The target is the DUF2294 domain-containing protein from Bacillota.

Target sequence: MKIDVKTLEKLVWIIYKRFFIEKGKLKDIQIKIDQYIQIRMVLVYKGIETKIHIDARPYVNEDIIIDSQGSIRYGFLKLNYAKMLQEWVKDIPQVSVNNTQIRVKNEYLQDIRLNSQEIELELY
Starting binder sequence: NDEKALEALAKLIAIFIVGIFIALPKFDDDDKDEEEEFREALKSILKGDNKELIEVVKEALSQ

Predicted starting complex, target first:
Amino acid sequence: MKIDVKTLEKLVWIIYKRFFIEKGKLKDIQIKIDQYIQIRMVLVYKGIETKIHIDARPYVNEDIIIDSQGSIRYGFLKLNYAKMLQEWVKDIPQVSVNNTQIRVKNEYLQDIRLNSQEIELELY
Amino acid sequence: NDEKALEALAKLIAIFIVGIFIALPKFDDDDKDEEEEFREALKSILKGDNKELIEVVKEALSQ
């Protein structure tokens, strides 16, 4: 299955709006794909702008592994990406985090490949 | 099949959506309720077998 970045951005918006109650907070998302998935998000809550930059490289090694790095700026404050990520997933048994490496339980994927402006998912 | 690929994709997207709430360091009682609802939605997506999620993704991809 091949999905281009524009379809991926559309899916993020649809899932966000359908399943998450904070529907007015996400103002912008931009995704670029080359050797990494580059994600840039802008959030606004109670008049404060938050900018999130994430670079992610997903791959399969039994589980889904995502090597990531990021920056979070809440107004003028720089937040610790690794600490925030660990706090968010600590009670979710399907996801674990070691520093900024994310491991997700994998039942279906044989491979994940990144091409120019698209992601390819291969199933067993 | 295609449904399992869509579910895997939706799980990856849900992880990136987590960053949305990380960026809102609010700690009053209203923010705690919103955080709990967000975590429940994320758990629902990651649990799997979410037929509503699969249909939403199928409709989005067919257009």
């Amino acid at each position: 299955m091949k999905i281009d970045v524009k379809t991926l951005e559309k899916l993020v918006w649809i899932i966000y709006k359908r399943f998450f109650i904070e529907k007015g907070k996400l103002k912008d998302i931009q995704i670029k794909i080359d050797q990494y998935i580059q994600i840039r998000m802008v959030l606004v809550y109670k008049g404060i702008e938050t900018k999130i930059h994430i670079d992610a490289r997903p791959y399969v090694n039994e589980d889904i592994i995502i090597d990531s790095q990021g920056s979070i700026r809440y107004g003028f404050l720089k937040l610790n990406y690794a600490k925030m990520l660990q706090e968010w997933v600590k009670d979710i048994p399907q996801v674990s985090v070691n520093n900024t490496q994310i491991r997700v339980k994998n039942e279906y994927l044989q491979d994940i490949r990144l091409n120019s402006q698209e992601i390819e998912l291969e199933l067993y | 099949n295609d449904e399992k690929a869509l579910e895997a994709l939706a799980k990856l997207i849900a992880i990136f959506i987590v960053g949305i709430f990380i960026a809102l360091p609010k700690f009053d009682d209203d923010d705690k309720d919103e955080e709990e609802e967000f975590r429940e939605a994320l758990k629902s997506i990651l649990k799997g077998d979410n037929k509503e999620l699969i249909e939403v993704v199928k409709e989005a991809l067919s257009q």

The structures and the effects on binding described here are all computed, and however plausible they look, none has been measured.

### Candidate 1: Leu46→Met

The first candidate carried a single mutation in the binder's second helix, Leu46→Met. In the parent, which here was the starting design, Leu46 lay against the target's Gln94.

This candidate ranked much higher than the parent, so Met46 was carried forward. The new side chain sat against the target's Ile92 instead of Gln94. Methionine is longer and more flexible than leucine, and the likely benefit is that it found an apolar neighbor in place of a polar one. That is a modest change in contacts for so large a predicted gain, so part of the effect remains unexplained.

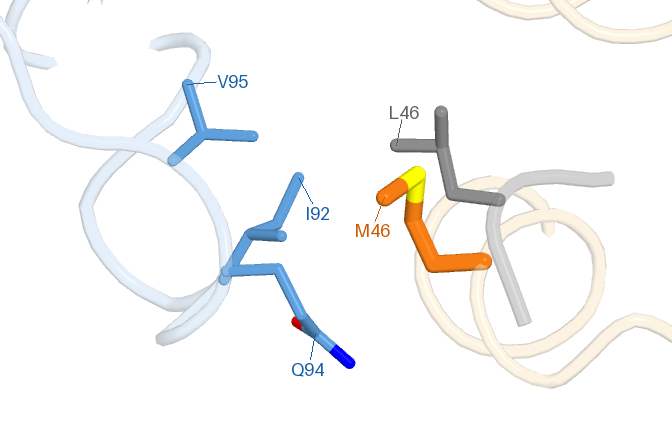
Binder Leu46→Met, with the old side chain in gray, the new one in orange and target residues Ile92, Gln94 and Val95 in blue. Dashes in these pictures mark polar contacts in a single prediction; the text follows the consensus of the predictions, so the two can differ.

### Candidate 2: Pro25→Lys, Ala60→Ile and Leu61→Tyr

This candidate combined one mutation near the end of the first helix with two in the third. In the parent, Pro25 touched the target's Tyr74 and Leu79, Ala60 touched Ile14, and Leu61 touched Leu11.

Predicted binding was sharply reduced, and the parent stayed as it was. Ile60 did gain ground, reaching the target's Lys10 and Leu11 as well as Ile14. Lys25, however, kept only a faint contact with Tyr45, and Tyr61 settled against nothing on the target. A likely reason is that a charged lysine was a poor replacement for proline beside Tyr74 and Leu79, though the three mutations were not tested separately.

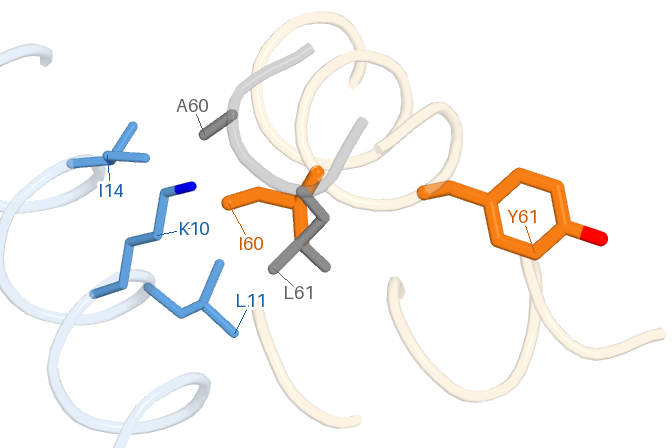
Binder Ala60→Ile and Leu61→Tyr, with the old binder laid onto the new pose, near target residues Lys10, Leu11 and Ile14.

### Candidate 3: Ala41→Leu, Ile45→Phe and Ala60→Tyr

Here two mutations fell in the second helix and one in the third. In the parent, neither Ala41 nor Ile45 held a lasting contact with the target, while Ala60 touched Ile14.

The candidate was expected to enhance affinity, and all three mutations were carried forward. Leu41 and Phe45 both settled against the target's Phe19 and Phe20. Tyr60 touched Thr7, Lys10, Leu11 and Ile14, and also formed a hydrogen bond with Thr7. The probable explanation is that larger, mostly apolar side chains covered target surface that the smaller ones had left open. How much each contributed can't be told from this set.

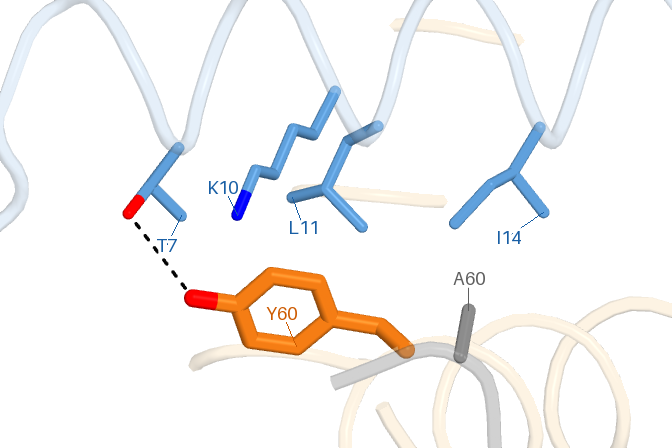
Binder Ala60→Tyr beside target residues Thr7, Lys10, Leu11 and Ile14.

### Candidate 4: Leu6→Ala, Val18→Tyr, Phe21→Glu and Arg39→Leu

Three of these mutations were in the first helix and one in the second. In the parent, Leu6 touched the target's Met1 and Val18 touched Phe20. Phe21 sat among Tyr16, Phe20, Lys23 and Tyr45. Arg39 formed a salt bridge with Glu87 and a hydrogen bond to that residue's backbone.

This one ranked far lower, and none of its mutations were kept. The binder shifted on the target. Ala6 lost its contact, Tyr18 moved to Trp88 and Ile92, Glu21 kept only Phe20, and Leu39 rested on Asp91. One plausible cause is the placing of a charged glutamate where an aromatic ring had been surrounded largely by other rings, but four simultaneous changes leave the blame shared.

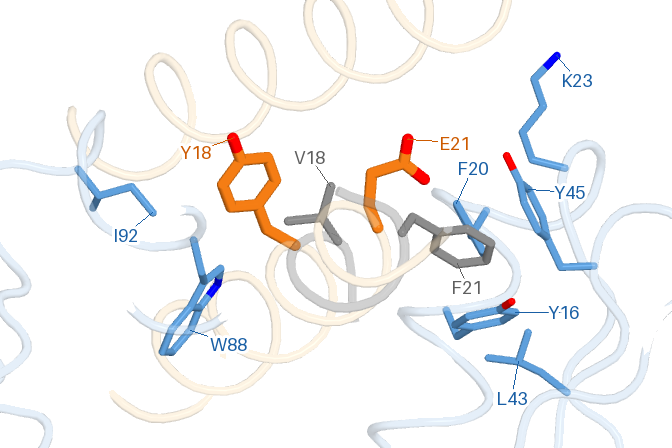
Binder Phe21→Glu and Val18→Tyr, near target residues Tyr16, Phe20, Lys23, Leu43, Tyr45, Trp88 and Ile92.

### Candidate 5: Phe21→Ile

This candidate tested position 21 of the first helix by itself. The parent's Phe21 touched the target's Tyr16, Phe20, Lys23 and Tyr45.

With this one mutation, predicted binding was again greatly reduced, and Phe21 stayed. Ile21 still met Phe20 and Tyr45 but no longer reached Tyr16 or Lys23. Since isoleucine is also apolar, the loss probably reflects its smaller size and its lack of an aromatic ring.

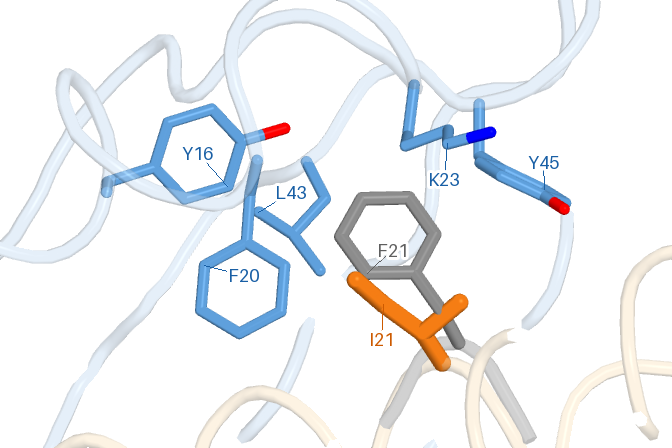
Binder Phe21→Ile, with target residues Tyr16, Phe20, Lys23, Leu43 and Tyr45.

### Candidate 6: Val18→Tyr, Glu55→Tyr and Gln63→Phe

These mutations fell in the first helix, the third helix and the tail of the binder. In the parent, Val18 touched the target's Phe20, while Glu55 and Gln63 made only marginal contact with Arg18 and Ile14 respectively.

The candidate ranked far below the parent, which was retained. Tyr18 actually touched more of the target than valine had, meeting Phe20, Trp88 and Ile92, and Phe63 reached Met1. Tyr55 made no lasting contact. Elsewhere, the binder's Glu34 lost its hydrogen bond to Tyr45 and its salt bridge with Lys46. Those polar losses may have outweighed the added aromatic contacts.

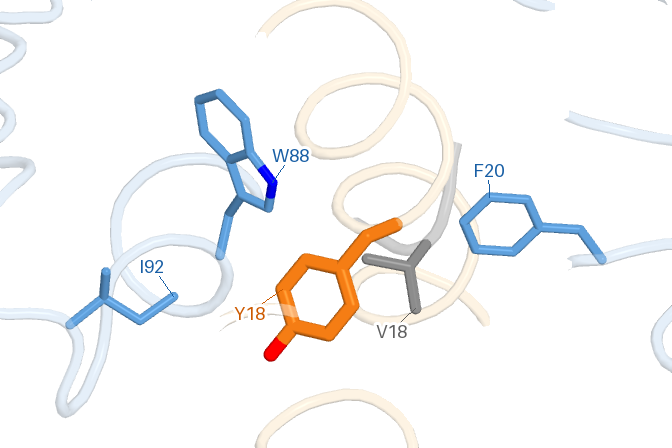
Binder Val18→Tyr next to target residues Phe20, Trp88 and Ile92.

### Candidate 7: Ile15→Tyr, Val18→Ser, Phe45→Ile and Glu52→Leu

This set spanned all three helices. In the parent, Ile15 touched the target's Trp88 and its backbone hydrogen-bonded to the same residue. Val18 lay on Phe20, Phe45 on Phe19 and Phe20, and Glu52 on Phe19.

It was expected to reduce affinity severely, and the parent was unchanged. Tyr15 kept its contacts with Trp88 and added Ile92 and Val95, and Ser18 still touched Phe20. Ile45 lost both phenylalanines, and Leu52 only grazed Arg18. The weaker cover over the target's Phe19 and Phe20 is a likely contributor, although no single mutation can be held responsible.

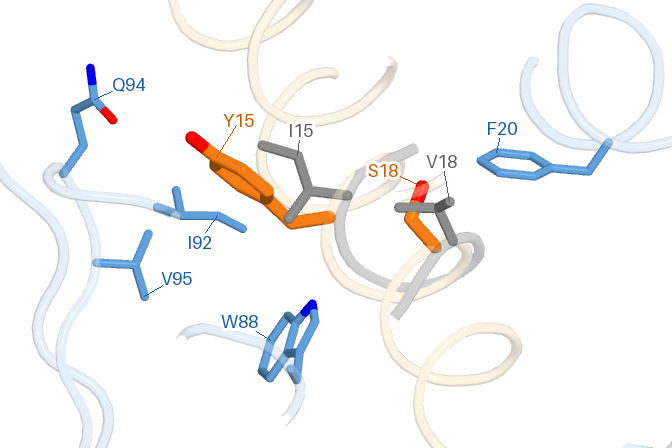
Binder Ile15→Tyr and Val18→Ser, with target residues Phe20, Trp88, Ile92, Gln94 and Val95.

### Candidate 8: Asp2→Thr, Ala23→Leu and Glu34→Met

Two mutations here were in the first helix and one was in the second. In the parent, Asp2 touched the target's Met1 and Ala23 touched Met84. Glu34 formed salt bridges with Lys23 and Lys46 and a hydrogen bond to Tyr45.

The candidate ranked lower than the parent and was set aside. Thr2 still met Met1, and Leu23 spread over Met84, Glu87 and Trp88. Met34 kept only a contact with Lys23. The likeliest cost was the loss of a negative charge between two lysines, which the extra apolar contacts apparently did not repay.

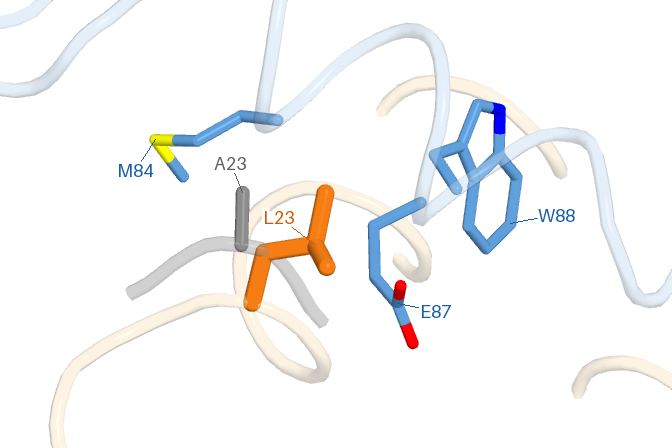
Binder Ala23→Leu near target residues Met84, Glu87 and Trp88.

### Candidate 9: Glu37→Lys

This was a single charge reversal in the second helix. In the parent, Glu37 formed a salt bridge with the target's Lys23.

Predicted binding was reduced, and Glu37 remained. Lys37 made no lasting contact with the target. The simplest reading is that an attraction between opposite charges was lost, leaving two positive charges in the same neighborhood.

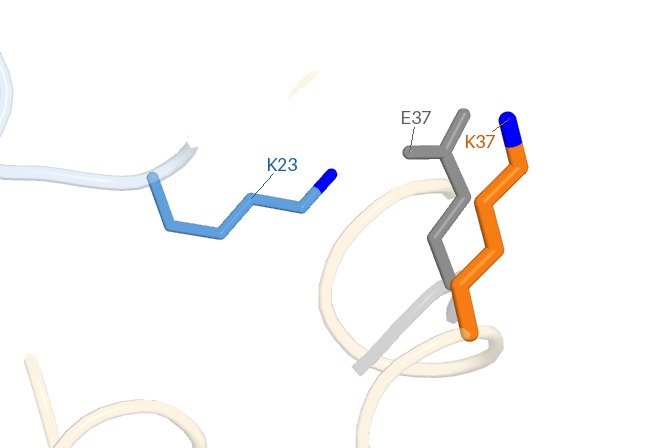
Binder Glu37→Lys, with target residue Lys23.

### Candidate 10: Ala8→Val, Gly48→Pro and Glu52→Leu

The mutations were in the first helix, the loop after the second helix, and the third helix. In the parent, Ala8 and Gly48 had no lasting contact with the target, and Glu52 lay against Phe19.

This candidate ranked higher and became the new parent, with all three mutations carried forward. Val8 touched the target's Tyr108 and Leu109, Pro48 came only marginally near Glu107 and Tyr108, and Leu52 stayed on Phe19. The gain may come from apolar side chains suiting these apolar and aromatic neighbors, but the three contributions were not separated.

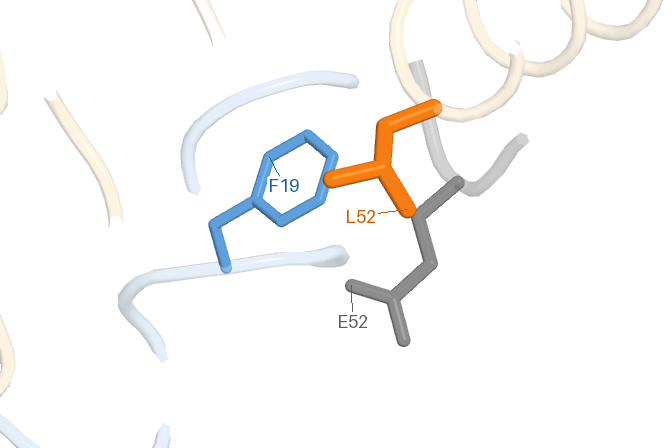
Binder Glu52→Leu against target residue Phe19.

### Candidate 11: Ile15→Met, Val18→Met and Asp49→Val

Two mutations were in the first helix and one in a loop. In the parent, Ile15 touched the target's Trp88 and hydrogen-bonded to it through its backbone, Val18 touched Phe20, and Asp49 touched nothing lasting.

The candidate was expected to reduce affinity, so the parent stood. Yet the contacts at all three positions were the same as before. The visible differences lay elsewhere: Glu34 lost its hydrogen bond to the target's Tyr45 and its salt bridge with Lys46, which could account for some of the drop. The mutated positions themselves don't explain it.

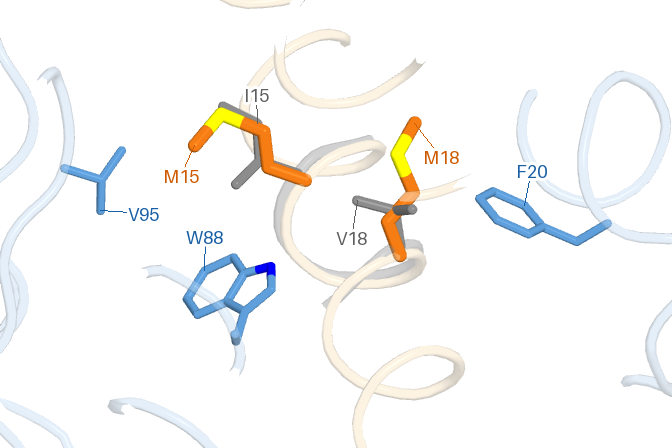
Binder Ile15→Met and Val18→Met, with target residues Phe20, Trp88 and Val95.

### Candidate 12: Gly19→Met, Met46→His and Tyr60→Ser

One mutation fell in each helix. In the parent, Gly19 sat just at the edge of the target's Trp88, and Met46 touched Gln94 and Val95. Tyr60 touched Thr7, Lys10, Leu11 and Ile14, with a hydrogen bond to Thr7.

The candidate ranked far lower, and the parent was kept. The model could not place this binder on the target with any confidence, so there are no new contacts worth interpreting. Serine is much too small to cover what Tyr60 had covered, which may be part of the problem, but the other two mutations could matter just as much.

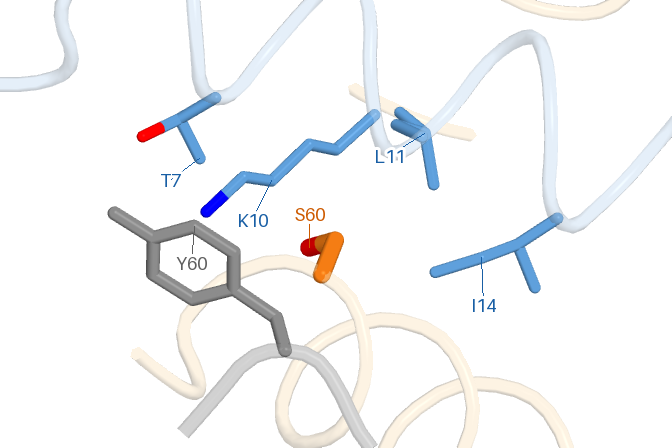
Binder Tyr60→Ser near target residues Thr7, Lys10, Leu11 and Ile14.

### Candidate 13: Leu12→Val, Leu52→Tyr and Glu59→Thr

This candidate had one mutation in the first helix and two in the third. In the parent, Leu12 slightly touched the target's Val104, Leu52 lay on Phe19, and Glu59 touched Ile14 while forming a salt bridge with Arg18.

Predicted binding was reduced, and nothing was carried forward. Tyr52 still met Phe19, but Val12 and Thr59 had no lasting contact. The binder's Glu55 picked up a salt bridge with Arg18, evidently without restoring the balance. Loss of the charge at position 59 is a reasonable suspect, though not an isolated one.

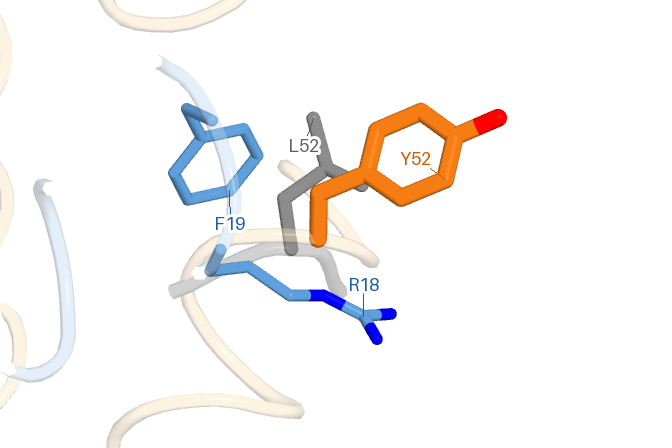
Binder Leu52→Tyr, with target residues Arg18 and Phe19.

### Candidate 14: Glu59→Arg

Position 59 in the third helix was now changed alone. The parent's Glu59 touched the target's Ile14 and formed a salt bridge with Arg18.

The candidate ranked lower, leaving Glu59 in place. Arg59 ended up close to Arg18, and the hydrogen bond between the binder's Tyr60 and the target's Thr7 disappeared. Repulsion between two positive charges, where there had been attraction, probably explains much of the result.

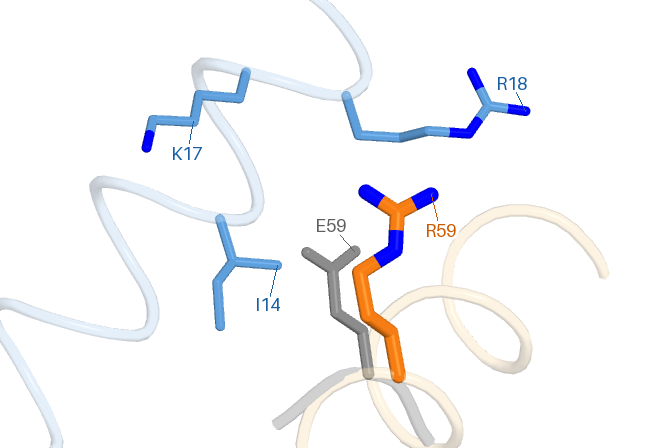
Binder Glu59→Arg near target residues Ile14, Lys17 and Arg18.

### Candidate 15: Lys26→Met, Arg39→Asp and Leu42→Tyr

One mutation was at the end of the first helix and two were in the second. In the parent, Lys26 made slight contact with the target's Tyr45, Arg39 hydrogen-bonded to the backbone of Glu87 despite lying near the positive Lys90, and Leu42 touched Ile92.

Predicted binding fell heavily, and the parent was unchanged. Met26 made a firmer contact with Tyr45, and Tyr42 still touched Ile92, but Asp39 made no lasting contact. The shorter, negatively charged aspartate probably could not stand in for arginine near Glu87, although the mutations were only tested together.

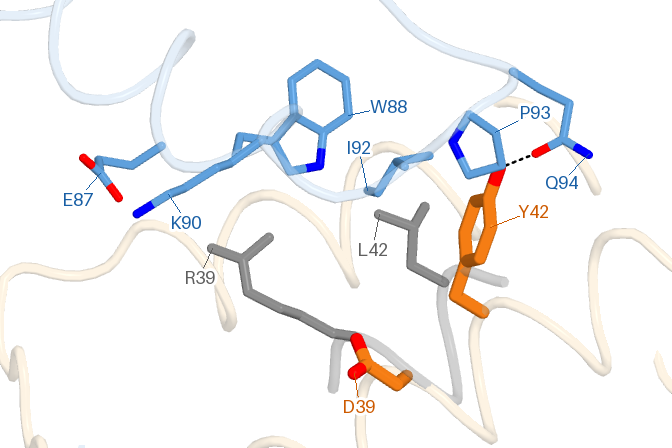
Binder Arg39→Asp and Leu42→Tyr, with target residues Glu87, Trp88, Lys90, Ile92, Pro93 and Gln94.

### Candidate 16: Leu9→Ile, Ile15→Leu, Phe21→Trp and Asp28→Ala

All four mutations were in the first helix. In the parent, Leu9 touched the target's Ile3, Leu8 and Leu11. Ile15 touched Trp88 and hydrogen-bonded to it through its backbone. Phe21 met Phe20, Lys23, Gly24, Leu43 and Tyr45, while Asp28 had no lasting contact.

The candidate was expected to enhance affinity, and all four mutations were carried forward. Trp21 kept every contact of Phe21 and added Tyr16. Ala28 touched Tyr45, Lys46 and Tyr74. Ile9 kept Ile3 and Leu8, and Leu15 moved to Val95. The larger aromatic surface of tryptophan is a likely contributor, but its share of the gain is unknown.

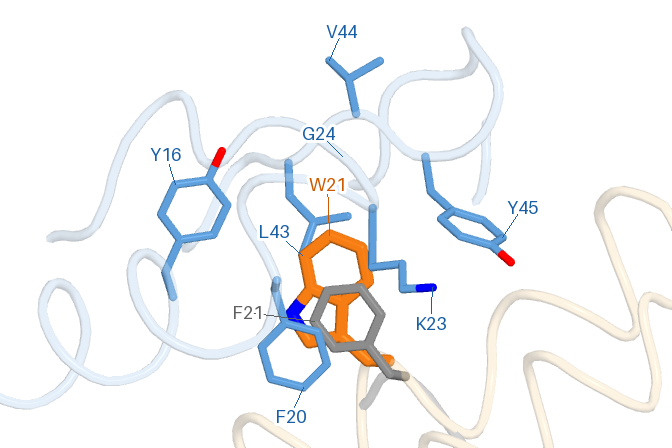
Binder Phe21→Trp among target residues Tyr16, Phe20, Lys23, Gly24, Leu43, Val44 and Tyr45.

### The overall best

Candidate 16 was the best design overall, and it ranked far higher than the starting binder.

Final binder sequence: NDEKALEVIAKLIALFIVGIWIALPKFADDDKDEEEEFRELLKSFMKPDNKLLIEVVKEYLSQ

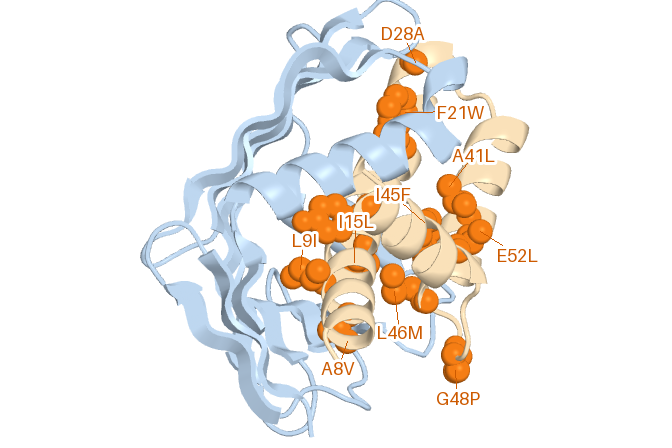
The whole final complex, with the target in pale blue, the binder in pale orange, and the side chains that differ from the start shown as orange spheres.

### What this target wants from a binder

The predictions favor a large aromatic residue at binder position 21, facing the target's Tyr16, Phe20, Lys23, Leu43 and Tyr45. Isoleucine alone was costly there, and glutamate appeared in a candidate that fell just as far. Tryptophan came in with a gain, but alongside other mutations.

They also favor acidic residues opposite the target's basic ones: Glu37 near Lys23 and Glu59 near Arg18, each supported by a single charge reversal that lowered the ranking. Glu34, facing Lys23 and Lys46, fits the same pattern less certainly. Arg39 seems worth keeping beside Glu87, since both replacements came in losing sets.

Around the target's Phe19 and Phe20, apolar or aromatic side chains look suitable: Leu41, Phe45 and Leu52. Leu52 appeared in both a losing and a winning set, so its value may depend on its neighbors. Met46 has the clearest support of any substitution, having been tested alone, while Tyr60 suits the patch formed by Thr7, Lys10, Leu11 and Ile14.

Avoid placing positive charge near Lys23 or Arg18, and avoid shrinking or charging position 21. Be cautious at position 18, where tyrosine, serine and methionine all came in losing sets, and don't count contacts alone: several candidates gained some and still ranked lower.